The target is a flavin reductase family protein.

Target sequence: MIAKPRIQPDPQQSRRTSTPGAHHFRGSLGKFATGVAIVTFDGVTKRHGITVNSFTSVSMEPPLVLVSIARSTKAHDELAGRPFTVNILGAEQQQLAMHFAGRPGPEPLWVEGGTAPRLSNVLAYFECRPWAAYDGGDHTLYLGEVADFNYRNGDALAFANSRFTTIPESLLGMEDLL

Starting minibinder: SREFSLAELESLGRRLAEALYAVAKGKEAEEEVHRVLKFMPEMSAEELQAFYAGLNEGAQELINS

A model of the two together, with the target as the first chain:
């Protein structure tokens, strides 16, 4: 059996910066660029989605990703031990993020993934098998082993300073000039 | 009273990234994961953002190494 290709996240090489402007720019992007993701899965009672602003690629071998889920959510109670998808949202998907953050809107379009359900037309997705869970107090940190993934081009949805905003795809290219 | 600066929280996030990377490689680092996570319940939202920034930066460096 040949596993699906491992995730190759666009690696940020450690690089020397020679100007304060480059550090300020990346610092501003970091404050700005907490991406927006939705964790989706089939639970016991229903299909769930929950909007999160934490996502970390932990390892390439094995391919592991991490999300943090608040214990206070209904989705948290039903996630344990189940496969799930991390859906990274594009800039045009703010309404979808709000839907799964407790401000319901139009019904989302679901895609039946081979490992876990996912949302249609997201910027990227990682379908995961459960790998580990760690107690973080009022959150649980879930590690997923990526079974399937893909991405598209597009601007990213971000959340910063209590509001949604965007990170243009072209802005990411500017980091190479600093 | 203040317990951590934002820079210290970024460093804690980096420590978590290193510990999780070690666990992923089959090394004994579970105690370090738990030692770092003990501080999470005390963090405010701003503090958690700094912690996650360190976690993401540390993880990216390890993957790129």
């Amino acid at each position: 059996m040949i596993a699906k290709p491992r995730i190759q996240p666009d690696p940020q090489q450690s690089r020397r910066t020679s100007t304060p402007g480059a550090h300020h720019f990346r610092g501003s992007l970091g404050k700005f660029a907490t991406g927006v993701a939705i964790v989706t899965f089939d639970g016991v009672t229903k299909r769930h989605g929950i909007t999160v602003n934490s996502f970390t690629s932990v390892s390439m071998e094995p391919p592991l990703v991490l999300v943090s889920i608040a214990r206070s959510t209904k989705a948290h109670d039903e996630l344990a031990g189940r496969p799930f998808t991390v859906n990274i949202l594009g800039a045009e998907q703010q309404q979808l993020a709000m839907h799964f953050a407790g401000r319901p809107g139009p019904e989302p379009l679901w895609v039946e993934g081979g490992t876990a359900p996912r949302l249609s037309n997201v910027l990227a997705y990682f379908e995961c098998r459960p790998w580990a869970a760690y107690d973080g107090g009022d959150h649980t940190l879930y590690l997923g082993e990526v079974a399937d993934f893909n991405y598209r081009n597009g601007d990213a949805l971000a959340f910063a300073n209590s509001r949604f905003t965007t990170i243009p795809e072209s802005l990411l290219g500017m980091e190479d000039l600093l | 009273s203040r317990e951590f600066s934002l820079a210290e929280l970024e460093s804690l996030g980096r420590r978590l990234a290193e510990a999780l990377y070690a666990v992923a490689k089959g090394k004994e680092a579970e105690e370090e994961v738990h030692r770092v996570l003990k501080f999470m319940p005390e963090m405010s939202a701003e503090e958690l953002q700094a912690f996650y920034a360190g976690l993401n930066e540390g993880a990216q460096e390890l993957i790129n190494s």

All structures and binding effects here are computed predictions, not measurements.

The first step is K25R/I63V. Binder K25 hydrogen-bonds to the backbone of target E61, and binder I63 lies along target S57 through M60. The pair leaves the binder's predicted hold far looser, so the starting design remains the template, the best design so far. No reliable pose emerges. Valine may cover too little surface, but either mutation could be responsible.

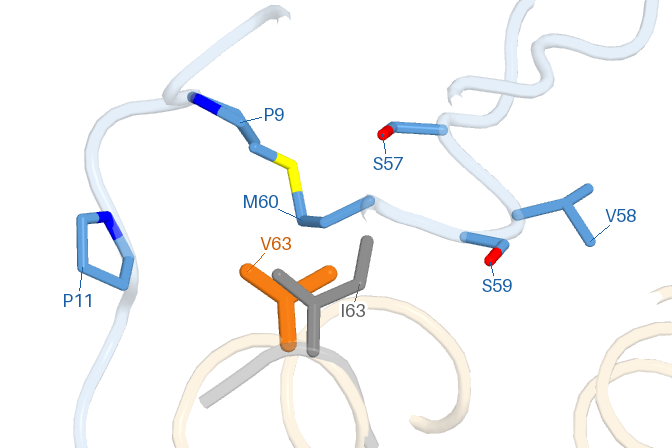
I63V, laid onto the earlier pose, with the old side chain gray, the new one orange and target P9, P11 and S57 through M60 blue. Only one of the repeated predictions is pictured each time, with dashes for its possible hydrogen bonds; the description keeps to bonds found in a majority of the models.

E30W/Q60H replaces binder E30, which rests against target Y134 and hydrogen-bonds to it, and binder Q60, which has no steady partner. Basically, this pushes predicted binding far downward, and the template stays. The variant cannot be placed with confidence. Tryptophan may crowd Y134, though its effect is not isolated.

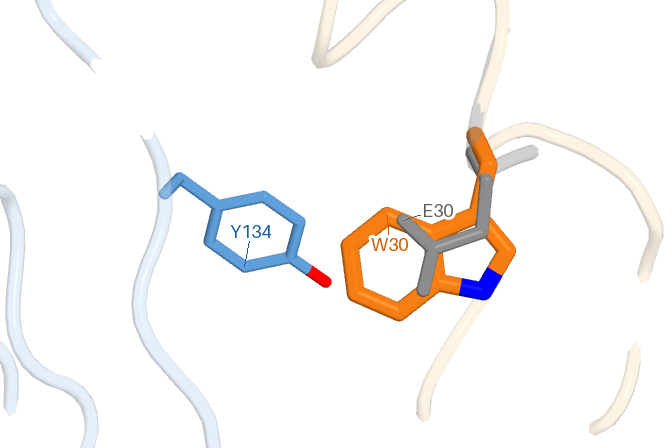
E30W, laid onto the earlier pose, beside target Y134.

L6E changes a leucine in the binder's first helix that has no lasting target contact. Per the model, binding moves upward, and this becomes the template. The glutamate finds no steady partner either, but the pose shifts and binder Y52 settles against target S68. The contacts do not directly explain the gain.

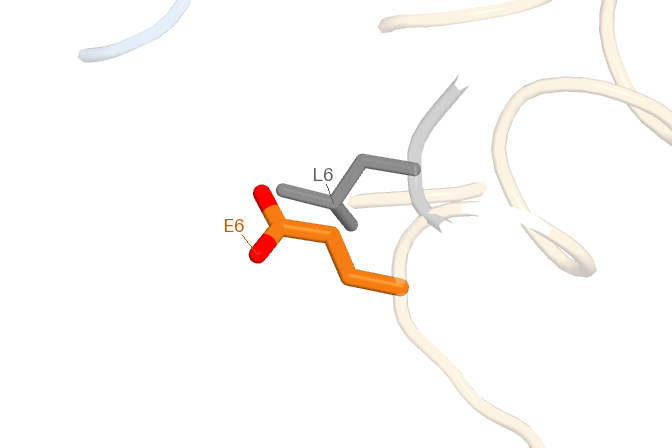
L6E, with no target residue near enough to draw.

E57F replaces a glutamate in the third helix that forms a salt bridge with target K31. The mutation leaves the modelled hold tighter and is carried forward. The phenylalanine makes no steady contact, while neighboring binder N56 now packs against target T56. The salt bridge appears dispensable, and the benefit may come from how the helix sits.

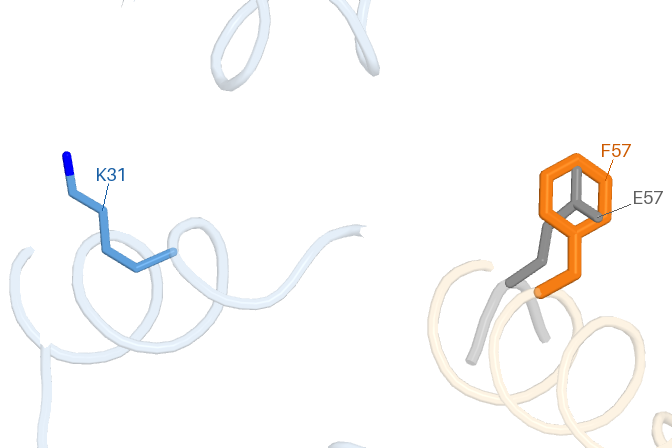
E57F near target K31.

In Y52L, the original tyrosine, on the third helix, lies against target S54 and S68 and hydrogen-bonds to S68. The swap pushes expected binding sharply downward and is dropped. Leucine still touches S68 but cannot make the bond. In a shifted pose, binder L48 reaches target H139 and binder L55 reaches target L66, while binder L55 and N56 both leave target T56. The tyrosine probably keeps this helix in register.

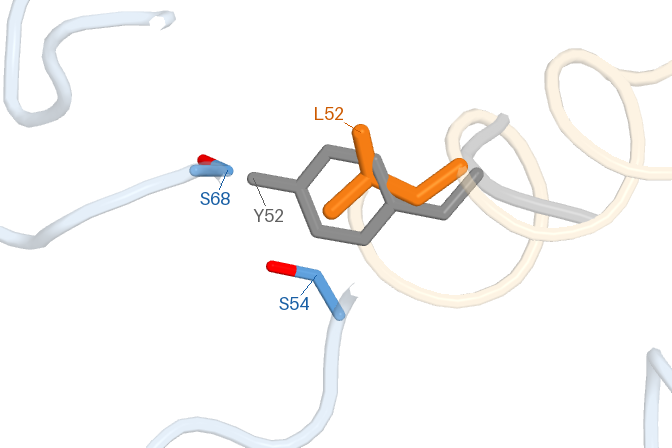
Y52L with target S54 and S68, the old binder laid onto the new pose.

A53S/G54F changes two small third-helix residues, neither in regular contact with the target. Computed binding moves upward, and both mutations join the template. The serine hydrogen-bonds to the backbone of target K31, and the phenylalanine leans on that same lysine. Binder L20, L37 and Q49 also gain contacts with target L66, L141 and N53, respectively. A new polar bond and more buried surface could both help, and this step cannot separate them.

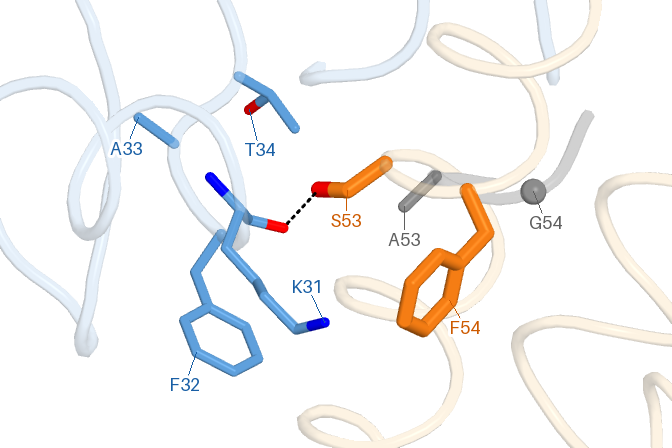
A53S/G54F with target K31, F32, A33 and T34.

L37Y alters a second-helix leucine that nestles against target Y134 and L141. It leaves the predicted grip much looser than the template's and is discarded. Tyrosine keeps those partners and hydrogen-bonds to the backbone of target D135 and G136. However, the binder moves, parting its L20 from target Y134 and its Q49 from target N53. The larger ring seems to gain local contacts at the expense of the overall fit.

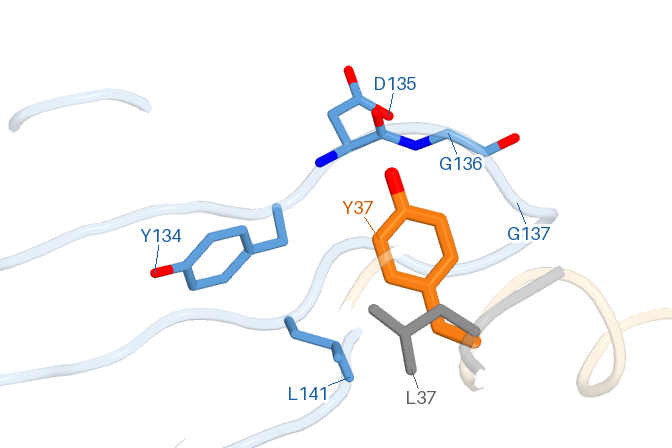
L37Y with target Y134 through G137 and L141, the old binder laid onto the new pose.

L55R replaces the third-helix leucine that sits on target T56. Basically, it drives modelled binding far downward, so leucine stays. No dependable pose is found. With target L66 and L141 nearby, the site is probably too nonpolar to bury a charge.

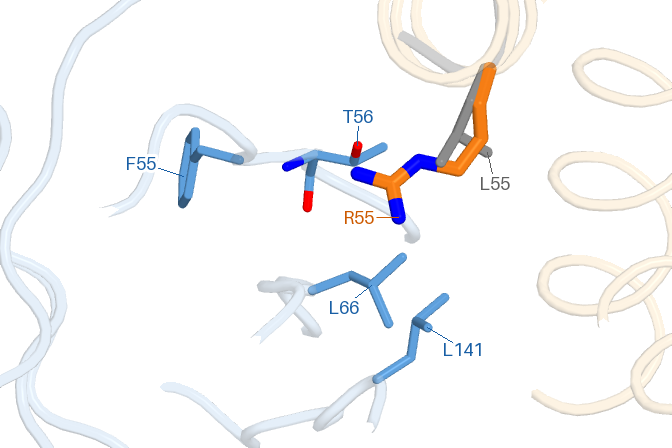
L55R, laid onto the earlier pose, among target F55, T56, L66 and L141.

Q49R/I63Y changes the binder glutamine bonded to target N53 and the isoleucine spanning target S57 through M60. Per the model, binding falls far below that of the template, which is retained. Arginine has no steady partner, and tyrosine hydrogen-bonds to S57 and touches M60 but gives up V58 and S59. The binder shifts, picking up target F25, L29 and F32. Both steps that replace I63 fare badly, which hints that isoleucine fits well, but each carries a second mutation.

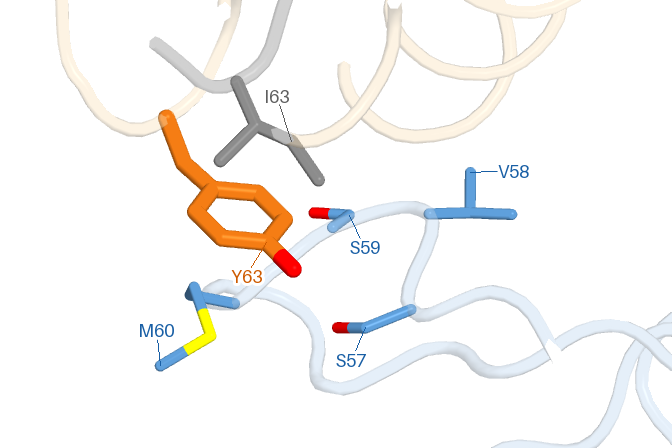
I63Y with target S57, V58, S59 and M60.

V23F swaps a first-helix valine that touches target W131. The expected hold ends up far looser, and valine is kept. The ring meets target L143 instead, and in the altered pose binder L20 loses target L66 and Y134. There is likely too little room for an aromatic side chain.

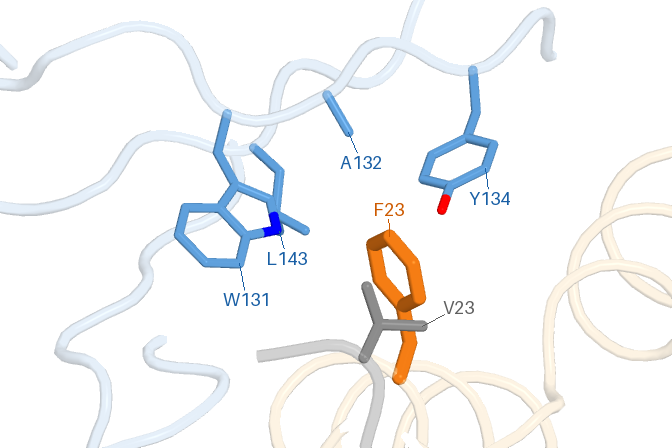
V23F with target W131, A132, Y134 and L143.

Y52T returns to the binder tyrosine that contacts target S54 and S68. It pushes predicted binding steeply downward and is not adopted. Threonine only grazes S54, the pose changes, and binder L55 again comes off target T56. Together with Y52L, this suggests that neither nonpolar bulk nor a hydroxyl suffices without tyrosine's reach.

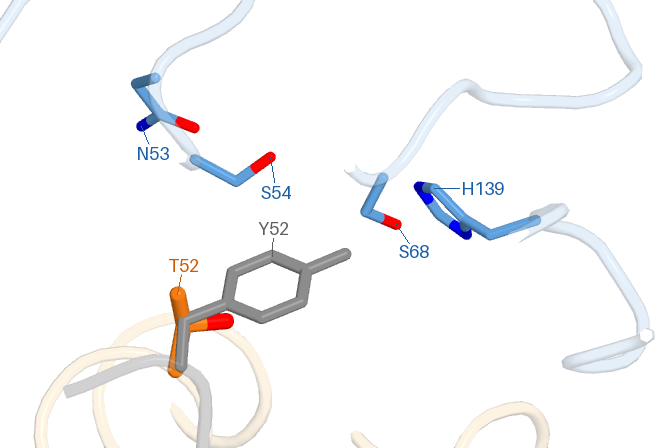
Y52T with target N53, S54, S68 and H139.

N56I replaces a binder asparagine that lies against target T56 and hydrogen-bonds both to it and to the backbone of target F55. Computed binding moves downward, so the template stands. Isoleucine touches target T34 and T56, but its side chain cannot hydrogen-bond. Extra packing apparently does not repay the lost bonds.

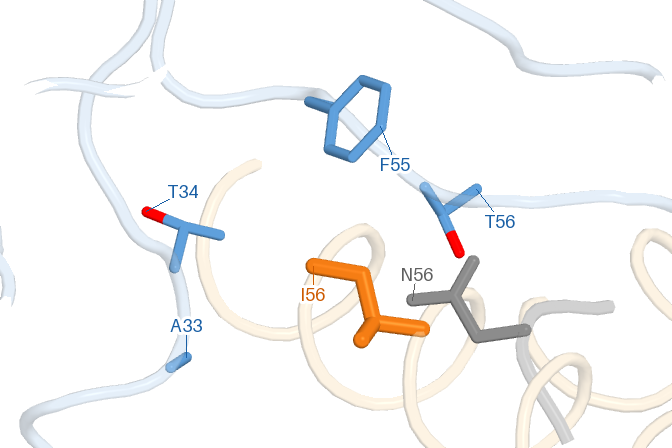
N56I with target A33, T34, F55 and T56.

F54V changes the binder phenylalanine resting on target K31. It leaves the modelled hold looser and is set aside. Valine makes no steady contact, and binder L20 loses target L66. Since binder S53 is still present, the ring appears to contribute in its own right, perhaps by covering the lysine's hydrocarbon stem.

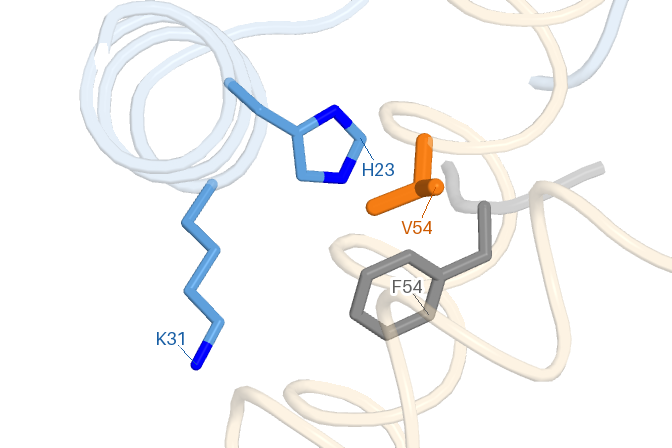
F54V with target H23 and K31.

Y21L replaces a first-helix tyrosine that only brushes target V58. Basically, it pushes expected binding downward, and tyrosine stays. Leucine contacts target S59, but binder N56 loses its hydrogen bond to target T56 and binder L20 leaves target L66. The tyrosine may support the interface indirectly, as its own contact explains little.

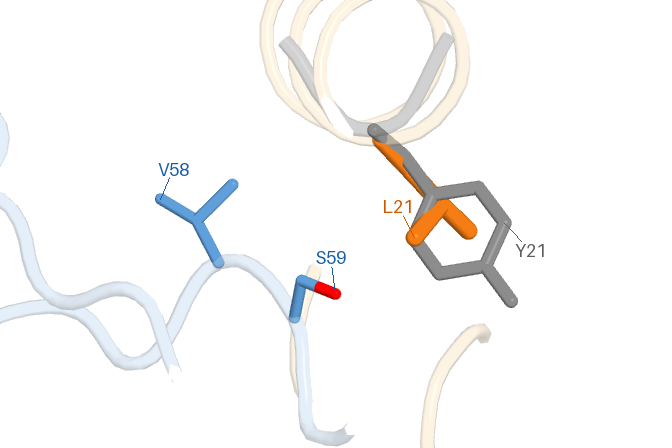
Y21L with target V58 and S59.

V23Y revisits the binder valine next to target W131. Per the model, binding moves far downward, and the template is unchanged. Tyrosine touches target W131 and L143, but the binder is displaced, and its Q49 and N56 lose hydrogen bonds to target N53 and F55. As with V23F, excess bulk is the likely cause.

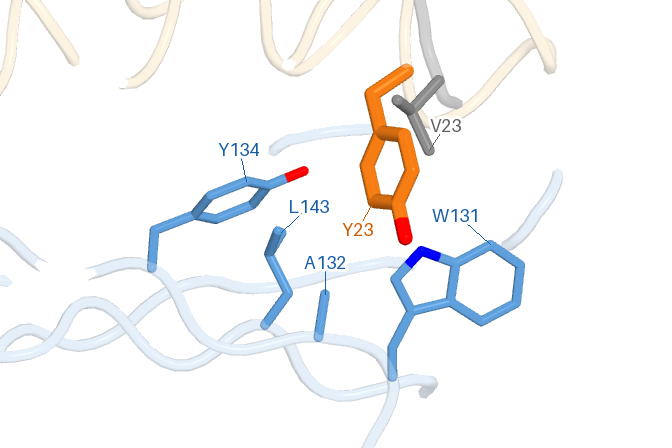
V23Y with target W131, A132, Y134 and L143.

L20R changes a first-helix leucine tucked among target V58, L66 and Y134. It leaves the predicted hold far looser and is not kept. The binder has no trustworthy placement, probably because this hydrophobic patch offers nothing to offset a buried charge.

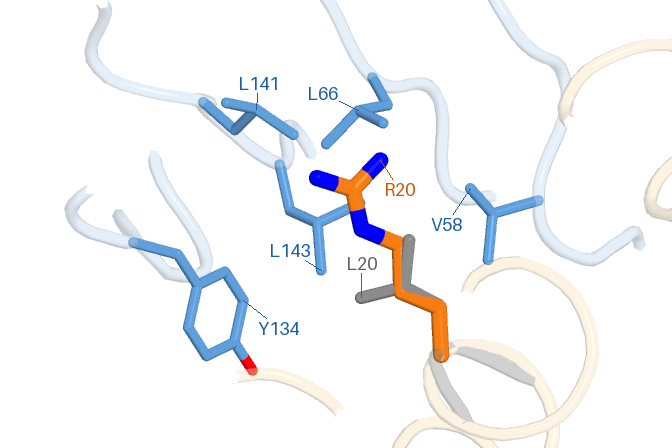
L20R, laid onto the earlier pose, among target V58, L66, Y134, L141 and L143.

The best design overall carries L6E/A53S/G54F/E57F and is predicted to bind far better than the start. In its confidently modelled interface, binder E6 also forms a salt bridge with target K31.

Final sequence: SREFSEAELESLGRRLAEALYAVAKGKEAEEEVHRVLKFMPEMSAEELQAFYSFLNFGAQELINS

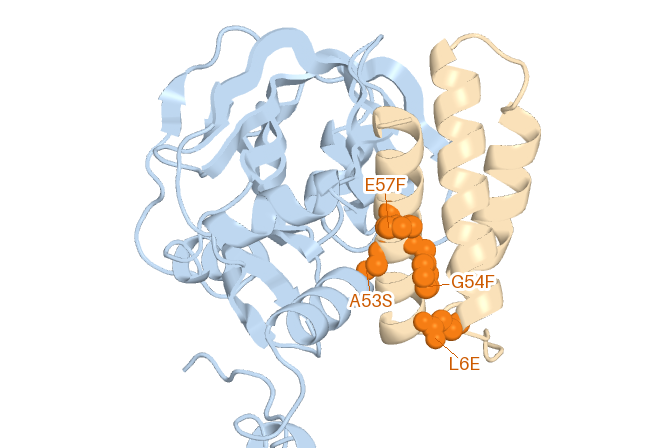
The final complex, with the target pale blue, the binder pale orange and the side chains that differ from the start as orange spheres.

For this target, the predictions favor modest aliphatic side chains at the center of the interface: binder L20 against target V58, L66 and Y134, V23 against target W131, L37 against target Y134 and L141, and L55 against target T56. On the polar surface alongside, they favor binder Y52 reaching target S68 and binder N56 hydrogen-bonding to target F55 and T56. Around target K31, the preferred binder combination is an acid at 6, a serine at 53 and an aromatic ring at 54. Binder Y21 is worth keeping, as are K25, E30, Q49 and I63, though the evidence for those four comes only from paired mutations.

The predictions disfavor arginine at binder positions 20 and 55, aromatic bulk at 23 and 37, shorter side chains at 52 and 54, and a nonpolar replacement at 56. They also warn against judging a mutation by its new contacts alone, since these can come at the cost of the fit elsewhere.